# Reviewing a minibinder against a nitroreductase family protein

The starting design is a 91-residue minibinder that lays two helices against a nitroreductase family protein from Candidatus Methanomassiliicoccus intestinalis. All structures and outcomes here are computed predictions, not measurements.

Target: MEVSTAIANRRSVRKYKPEQISKADMSKILEAARLSPSARNDQARKLIVITDKKIKLEMVAACKNQSFVKECGAVLIAVHNPEKRWSAEDCVIMLDHITLQAEELGMGTCWIGAFEEDKVKEVAKIPADMRVALCMTIGYPDESPAARPRKDLDEIVCWEKYQ

Starting binder: SSEEARRLQRTLREIRSYAAWVRRRLRRNKRKRAAVSDPSSWDATIHNLNIANRRAEIERAKAHARAVRARLREVMAADGEDPSGVTDGDI

Computed backbone of the complex, before any changes:
């Protein structure tokens, strides 16, 4: 798949088929995460992959009772060491690489920014000195959402100075 | 199932609404391009890119709608309903 096609087609998917993510597909998702760039190549990021049904159910409460969290193939948690200045940005890049690789595989994703960090840390046994950047659902889509509107280029691109 | 058919019909309405929005933006982009006299300028280039991008968005919306209508016909047939009422209405 062309990168431009993946960028154009990516949607927030909140309804998933019950099929487990295949080992082959998960391996490609994990490789996309591993290859993501990081500041100074520090790689000060960790991906927690939750496939267990019981643990996904616990994540529903941690993600403000959003029920699609229990129905997805896996919940991804991007964790970083906040002492590294750019580690939160590194997590965002890693997750965005995952969303594009998922498109090539016929998988869907949804970003989760509405979560209770303390609850996520309890569920996934994340150390007190680490931070959760974002969560994400991933799986085989059982919906096909329409594209969302995007601004014109001249509304988001400036030349030489802020305008 | 009838629930899946309703979801697919809702998706078709969303695609139509999206395409209508894109067409309004395309008309605006065409007006902006027409107001720029120098075709080699960056202003003209950006407006041409906006026009091309909006046209591509419309074509993708049409392709998406075709896929959803095909699936809807399958679901209706599996439910024992007549799918001939699923039309290729303009996007």
């Amino acid at each position: 798949m062309e990168v431009s096609t993946a960028i154009a087609n990516r949607r927030s998917v909140r309804k998933y088929k019950p099929e487990q993510i295949s080992k082959a597909d998960m391996s490609k998702i994990l490789e996309a995460a591993r290859l993501s760039p990081s500041a100074r190549n520090d790689q000060a990021r960790k991906l927690i992959v939750i496939t267990d049904k019981k643990i996904k159910l616990e994540m529903v409460a941690a993600c403000k009772n959003q029920s699609f969290v229990k129905e997805c193939g896996a919940v991804l948690i991007a964790v970083h060491n906040p002492e590294k200045r750019w580690s939160a940005e590194d997590c965002v890049i890693m997750l965005d690489h995952i969303t594009l690789q998922a498109e090539e595989l016929g998988m869907g994703t949804c970003w989760i920014g509405a979560f209770e960090e303390d609850k996520v840390k309890e569920v996934a046994k994340i150390p007190a000195d680490m931070r959760v950047a974002l969560c994400m659902t991933i799986g085989y889509p059982d919906e096909s959402p329409a594209a969302r509107p995007r601004k014109d280029l001249d509304e988001i691109v400036c030349w030489e100075k802020y305008q | 199932s009838s629930e899946e058919a309703r979801r697919l019909q809702r998706t078709l309405r969303e695609i139509r609404s999206y395409a209508a929005w894109v067409r309004r933006r395309l008309r605006r982009n065409k007006r902006k391009r027409a107001a720029v006299s120098d075709p080699s300028s960056w202003d003209a280039t950006i407006h041409n890119l906006n026009i091309a991008n909006r046209r591509a968005e419309i074509e993708r919306a049409k392709a998406h709608a075709r896929a959803v209508r095909a699936r809807l016909r399958e679901v209706m047939a599996a439910d024992g309903e007549d799918p001939s009422g699923v039309t290729d209405g303009d996007i």

Helix 1 follows the target's loop from D142 to D152. Helix 2 meets the same loop and reaches the target's L153, D154, W159 and A8. Each mutant is built on, and compared with, the best design so far, called the reference.

## T11N + L49K

Binder T11, in helix 1, only grazes target S144, while L49, in helix 2, rests on target L153. When you put T11N + L49K into the binder, predicted affinity rises, and this mutant becomes the reference.

N11 lies against S144 and hydrogen-bonds to its backbone, while K49 keeps little contact with L153. Binder R7 also gains a hydrogen bond to the target's D142 backbone. Better anchoring of the loop may explain the gain, though neither mutation is tested alone.

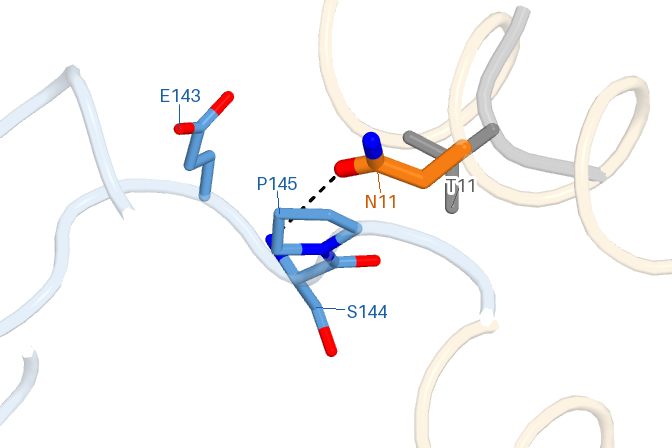
T11N beside target E143, S144 and P145, with the old side chain gray, the new one orange and target residues blue. The close-ups each come from a single predicted structure, whose polar contacts are dashed; the discussion ignores those that don't recur across predictions.

## I46M + N50D

In helix 2, I46 touches target D154, and N50 sits against target D152 while hydrogen-bonding to D154 and the L153 backbone. Against the reference, I46M + N50D roughly ties on predicted affinity and is not kept.

M46 shifts to target W159. D50 keeps the backbone bond but loses the one to D154, and puts negative charge near both aspartates. New salt bridges from binder K32 to those aspartates may offset the repulsion.

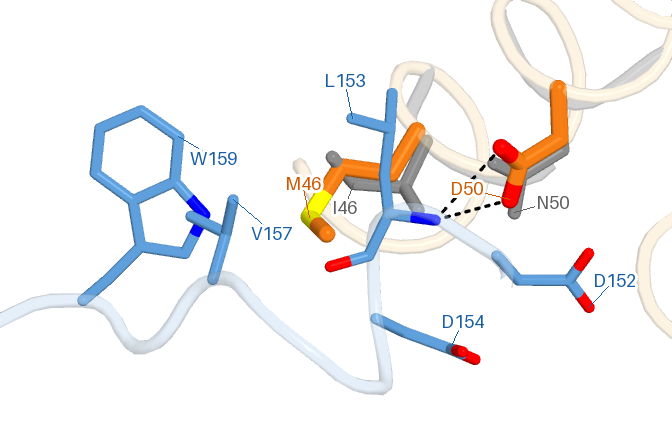
N50D and I46M with target D152, L153, D154 and W159.

## E4L

E4, early in helix 1, lies near the similarly charged target D142. According to the prediction, E4L binds better than the reference, so it is carried forward.

L4 rests against D142. The likely benefit is relief of charge repulsion, with some added surface contact.

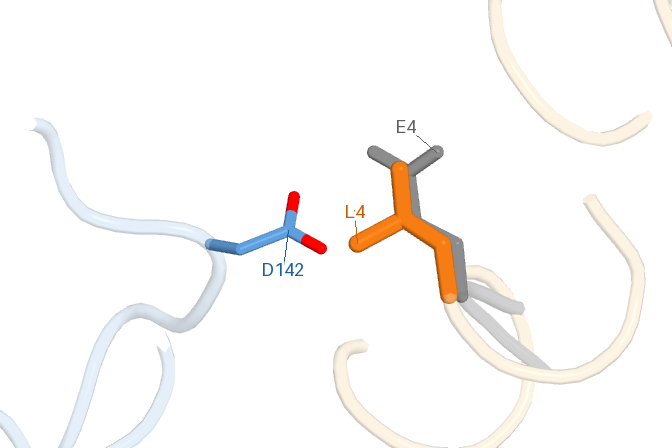
E4L next to target D142.

## R7H + R60N

R7, in helix 1, leans on target K15 and holds target D142 through a salt bridge and a backbone hydrogen bond. R60, in helix 2, touches target A8. Consider R7H + R60N, which worsens predicted binding sharply and is dropped.

H7 still meets K15 but loses its hold on D142, and N60 finds no stable partner. Histidine is shorter than arginine and mostly neutral, so the lost salt bridge is a plausible cause, although position 60 may share the cost.

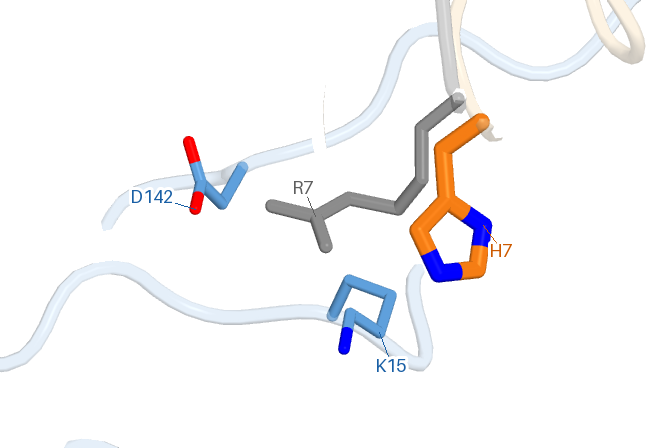
R7H with target K15 and D142.

## W42Y

W42, in helix 2, lies against target W159. When you put W42Y into the binder, modelled affinity rises, and the reference now carries T11N + L49K + E4L + W42Y.

Y42 preserves the aromatic contact, and binder I46 now also reaches target L153. The smaller ring may let this part of the helix settle closer.

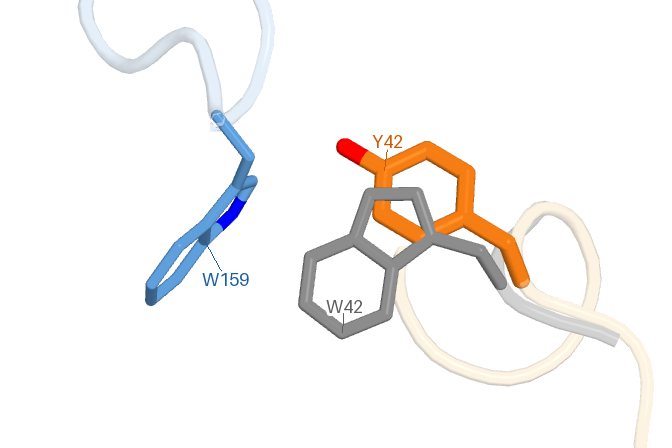
W42Y against target W159.

## E14Q + K49W

E14, in helix 1, just brushes target P145 and A146. K49 has by now settled against target L153. Against the reference, E14Q + K49W loses on predicted affinity and is set aside.

Q14 stays peripheral and W49 still meets L153. The contacts do not explain the loss.

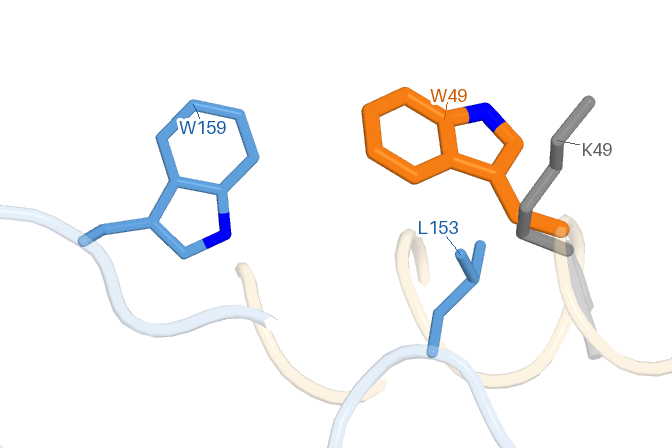
K49W near target L153 and W159.

## Y18A

Y18, midway along helix 1, covers target A147 and R148. According to the prediction, Y18A binds far worse than the reference and is discarded.

The mutant cannot be placed reliably on the target. Alanine removes the whole ring, which suggests that this broad contact helps seat the helix.

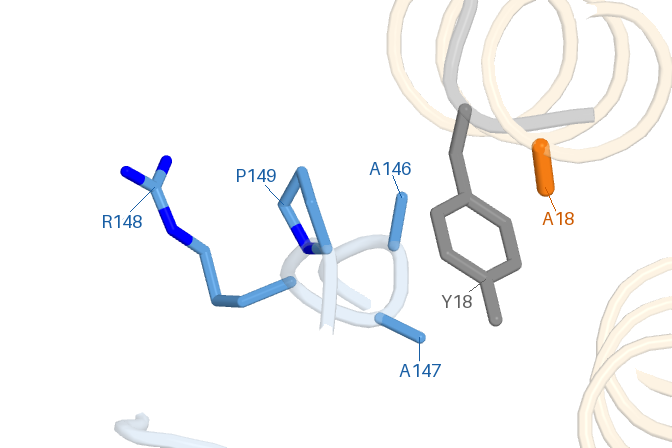
Y18A laid onto the earlier design's pose, with target A146 to P149.

## Y18M + N29Y

Y18 lies over target A147 and R148, and N29, further along helix 1, hydrogen-bonds to target D152. Consider Y18M + N29Y, which greatly weakens predicted binding and is not retained.

M18 touches only A147, while Y29 keeps the bond to D152 and leans against it. Elsewhere, binder R28 loses a salt bridge to D152, and Y42 and I46 lose target W159 and L153, respectively. A flexible methionine may replace the ring poorly, but the bulkier Y29 could also disturb the fit.

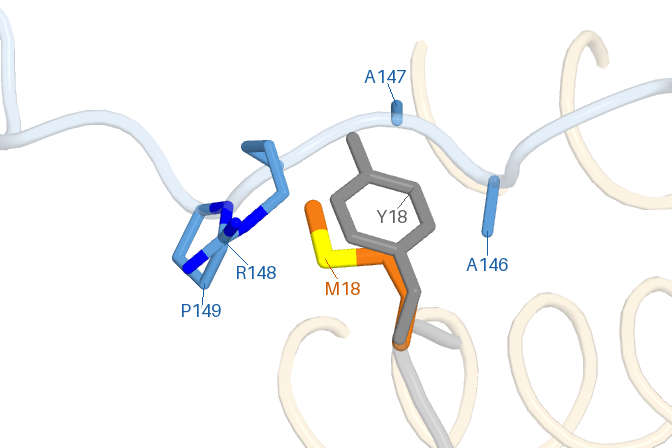
Y18M with target A146 to P149.

## I15W + V68S

Binder I15, in helix 1, sits on target A146, and V68, in helix 2, skims target S144. When you put I15W + V68S into the binder, predicted affinity falls steeply, so the reference stands.

W15 spreads over P145, A146 and A147 and hydrogen-bonds to S144. S68 also bonds to S144, while binder H64 trades that partner for target N9. Binder R7 now lies near the positive charge of target K15. Despite the added contacts, the large indole may push the helices out of their favored position, though its effect is not isolated.

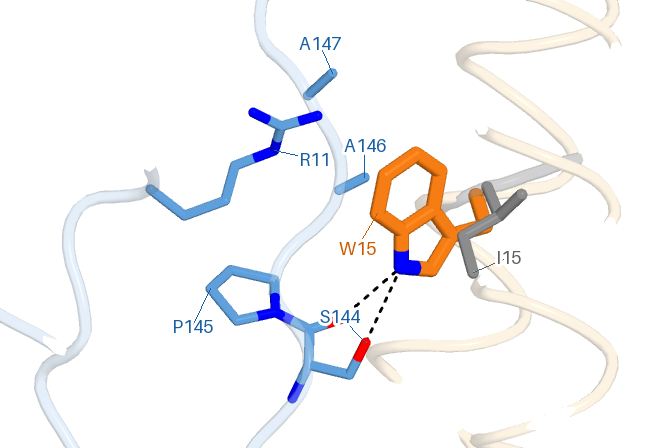
I15W with target R11 and S144 to A147.

## N11K + R28S

In helix 1, N11 hydrogen-bonds to the target's S144 backbone and R28 forms a salt bridge with target D152. Against the reference, N11K + R28S loses heavily on computed affinity and is dropped.

K11 touches S144 and P145 without the hydrogen bond, S28 has no lasting contact, and binder I15 comes off target A146. Lysine may be too long to hold the loop as asparagine does, but this pair cannot separate that from the change at 28.

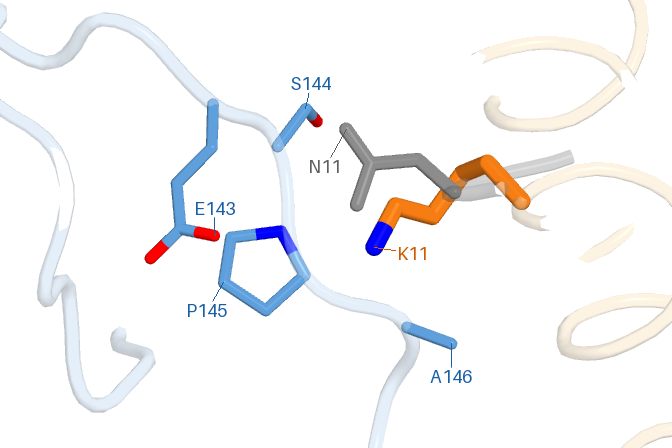
N11K with target E143 to A146.

## Y18F

The binder's Y18 ring spans target A147 and R148. According to the prediction, Y18F binds worse than the reference, and tyrosine stays.

F18 touches the same residues, and the loss is milder than with alanine. The ring probably does much of the work, and the hydroxyl adds something the contacts do not reveal.

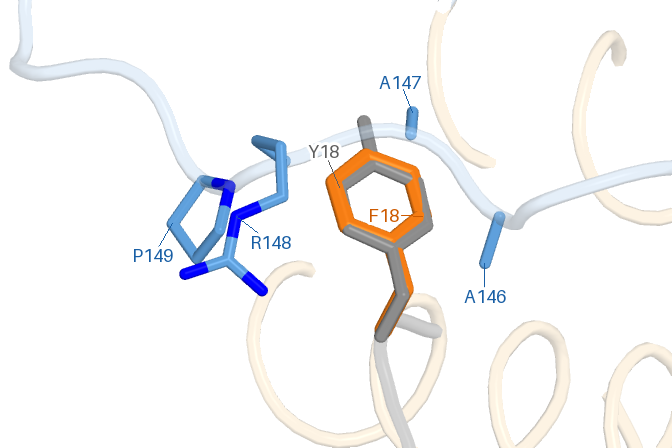
Y18F with target A146 to P149.

## I46L

Binder I46 now contacts both L153 and D154 of the target. Consider I46L, which leaves predicted binding about the same and is not adopted.

L46 keeps D154 but lets go of L153. The position seems to tolerate aliphatic side chains of different shape.

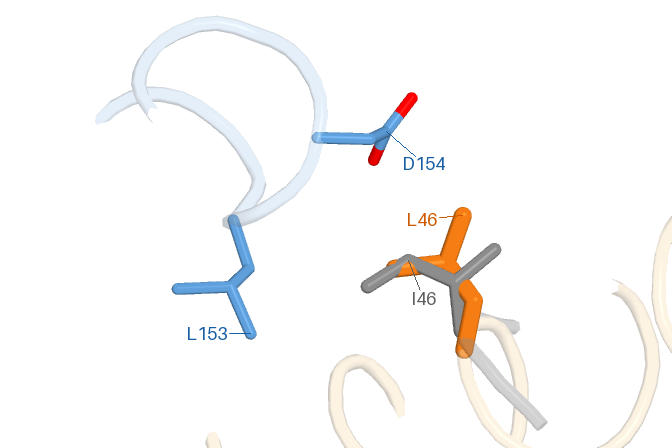
I46L beside target L153 and D154.

## N50S

Binder N50 nestles against target D152 and hydrogen-bonds to D154 and the L153 backbone. When you put N50S into the binder, expected affinity falls, and asparagine is retained.

S50 only grazes L153, and a new hydrogen bond from binder Y42 to target W159 does not make up the difference. Serine is probably too short to reach the backbone, which both asparagine and aspartate do.

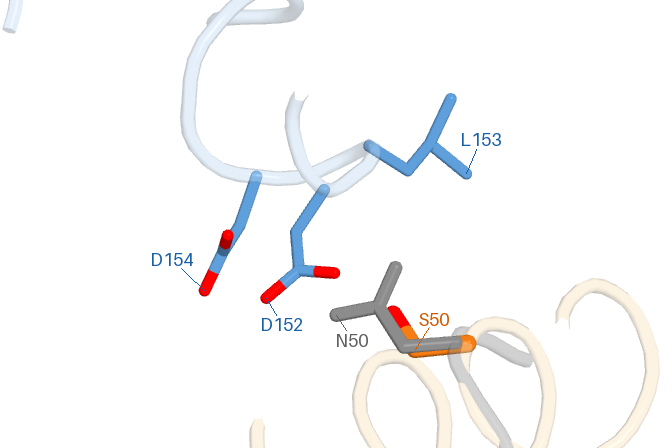
N50S with target D152, L153 and D154.

## R28L

Binder R28 pairs with the charge of target D152. Against the reference, R28L about ties on predicted affinity, and the reference is unchanged.

L28 makes no persistent contact. The salt bridge appears dispensable, perhaps because binder R25 and R54 already pair with D152. This points to N11K as the likelier cause of the N11K + R28S loss, although serine and leucine need not behave alike.

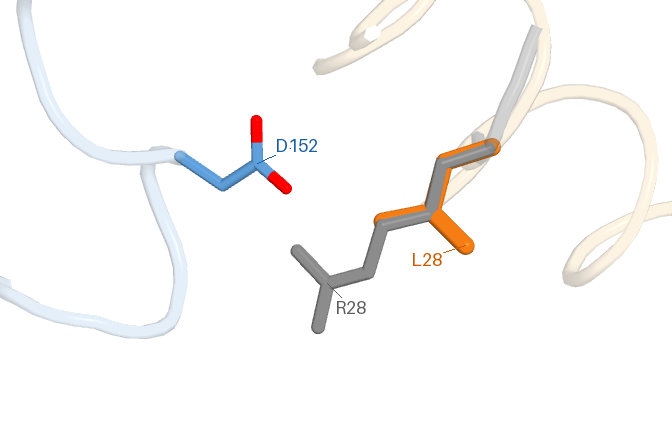
R28L near target D152.

## I15R

Binder I15 makes a nonpolar contact with target A146. According to the prediction, I15R binds far worse than the reference and is discarded.

No reliable bound arrangement emerges. Together with the tryptophan mutant, this suggests a snug site that suits neither a long charged chain nor a large ring.

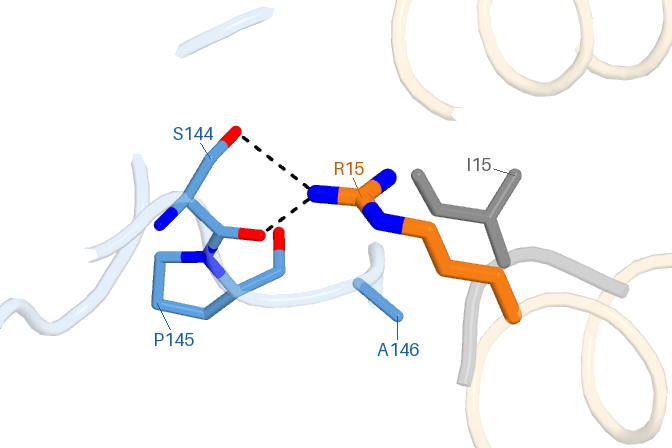
I15R with target S144, P145 and A146.

## The final design

The best design carries E4L + T11N + W42Y + L49K. It is predicted to bind far better than the start, with a confidently modelled interface.

Final binder: SSELARRLQRNLREIRSYAAWVRRRLRRNKRKRAAVSDPSSYDATIHNKNIANRRAEIERAKAHARAVRARLREVMAADGEDPSGVTDGDI

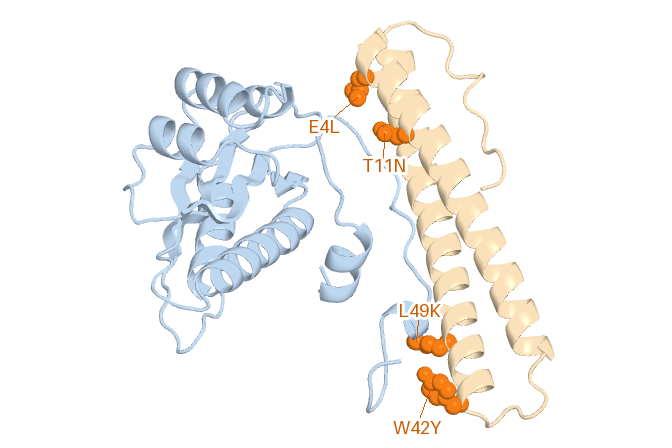
The final complex, with the target pale blue, the binder pale orange and side chains that differ from the start as orange spheres.

## What this target wants

The predictions favor a helix fitted closely along the target's D142 to D152 loop. The clearest binder anchors are a compact hydrophobic isoleucine at 15, against target A146, and tyrosine at 18, over A147 and R148. Near target D142, they prefer leucine to glutamate at binder position 4. Arginine at 7 and asparagine at 11, which bond to the loop's backbone, also look valuable, though the evidence comes from paired mutations.

On helix 2, they favor tyrosine over tryptophan at 42, facing target W159, and a side chain at 50 that reaches the L153 backbone, as asparagine does. Binder positions 28 and 46 are more forgiving. Binder W21 on target P149, and R25 and R54 at the acidic patch around D152, persist throughout the accepted designs but are untested.

The predictions argue against bulk or charge at binder position 15, replacing the tyrosine at 18, shortening the side chain at 50, and placing an acid beside target D142. Extra contacts alone do not ensure better predicted binding.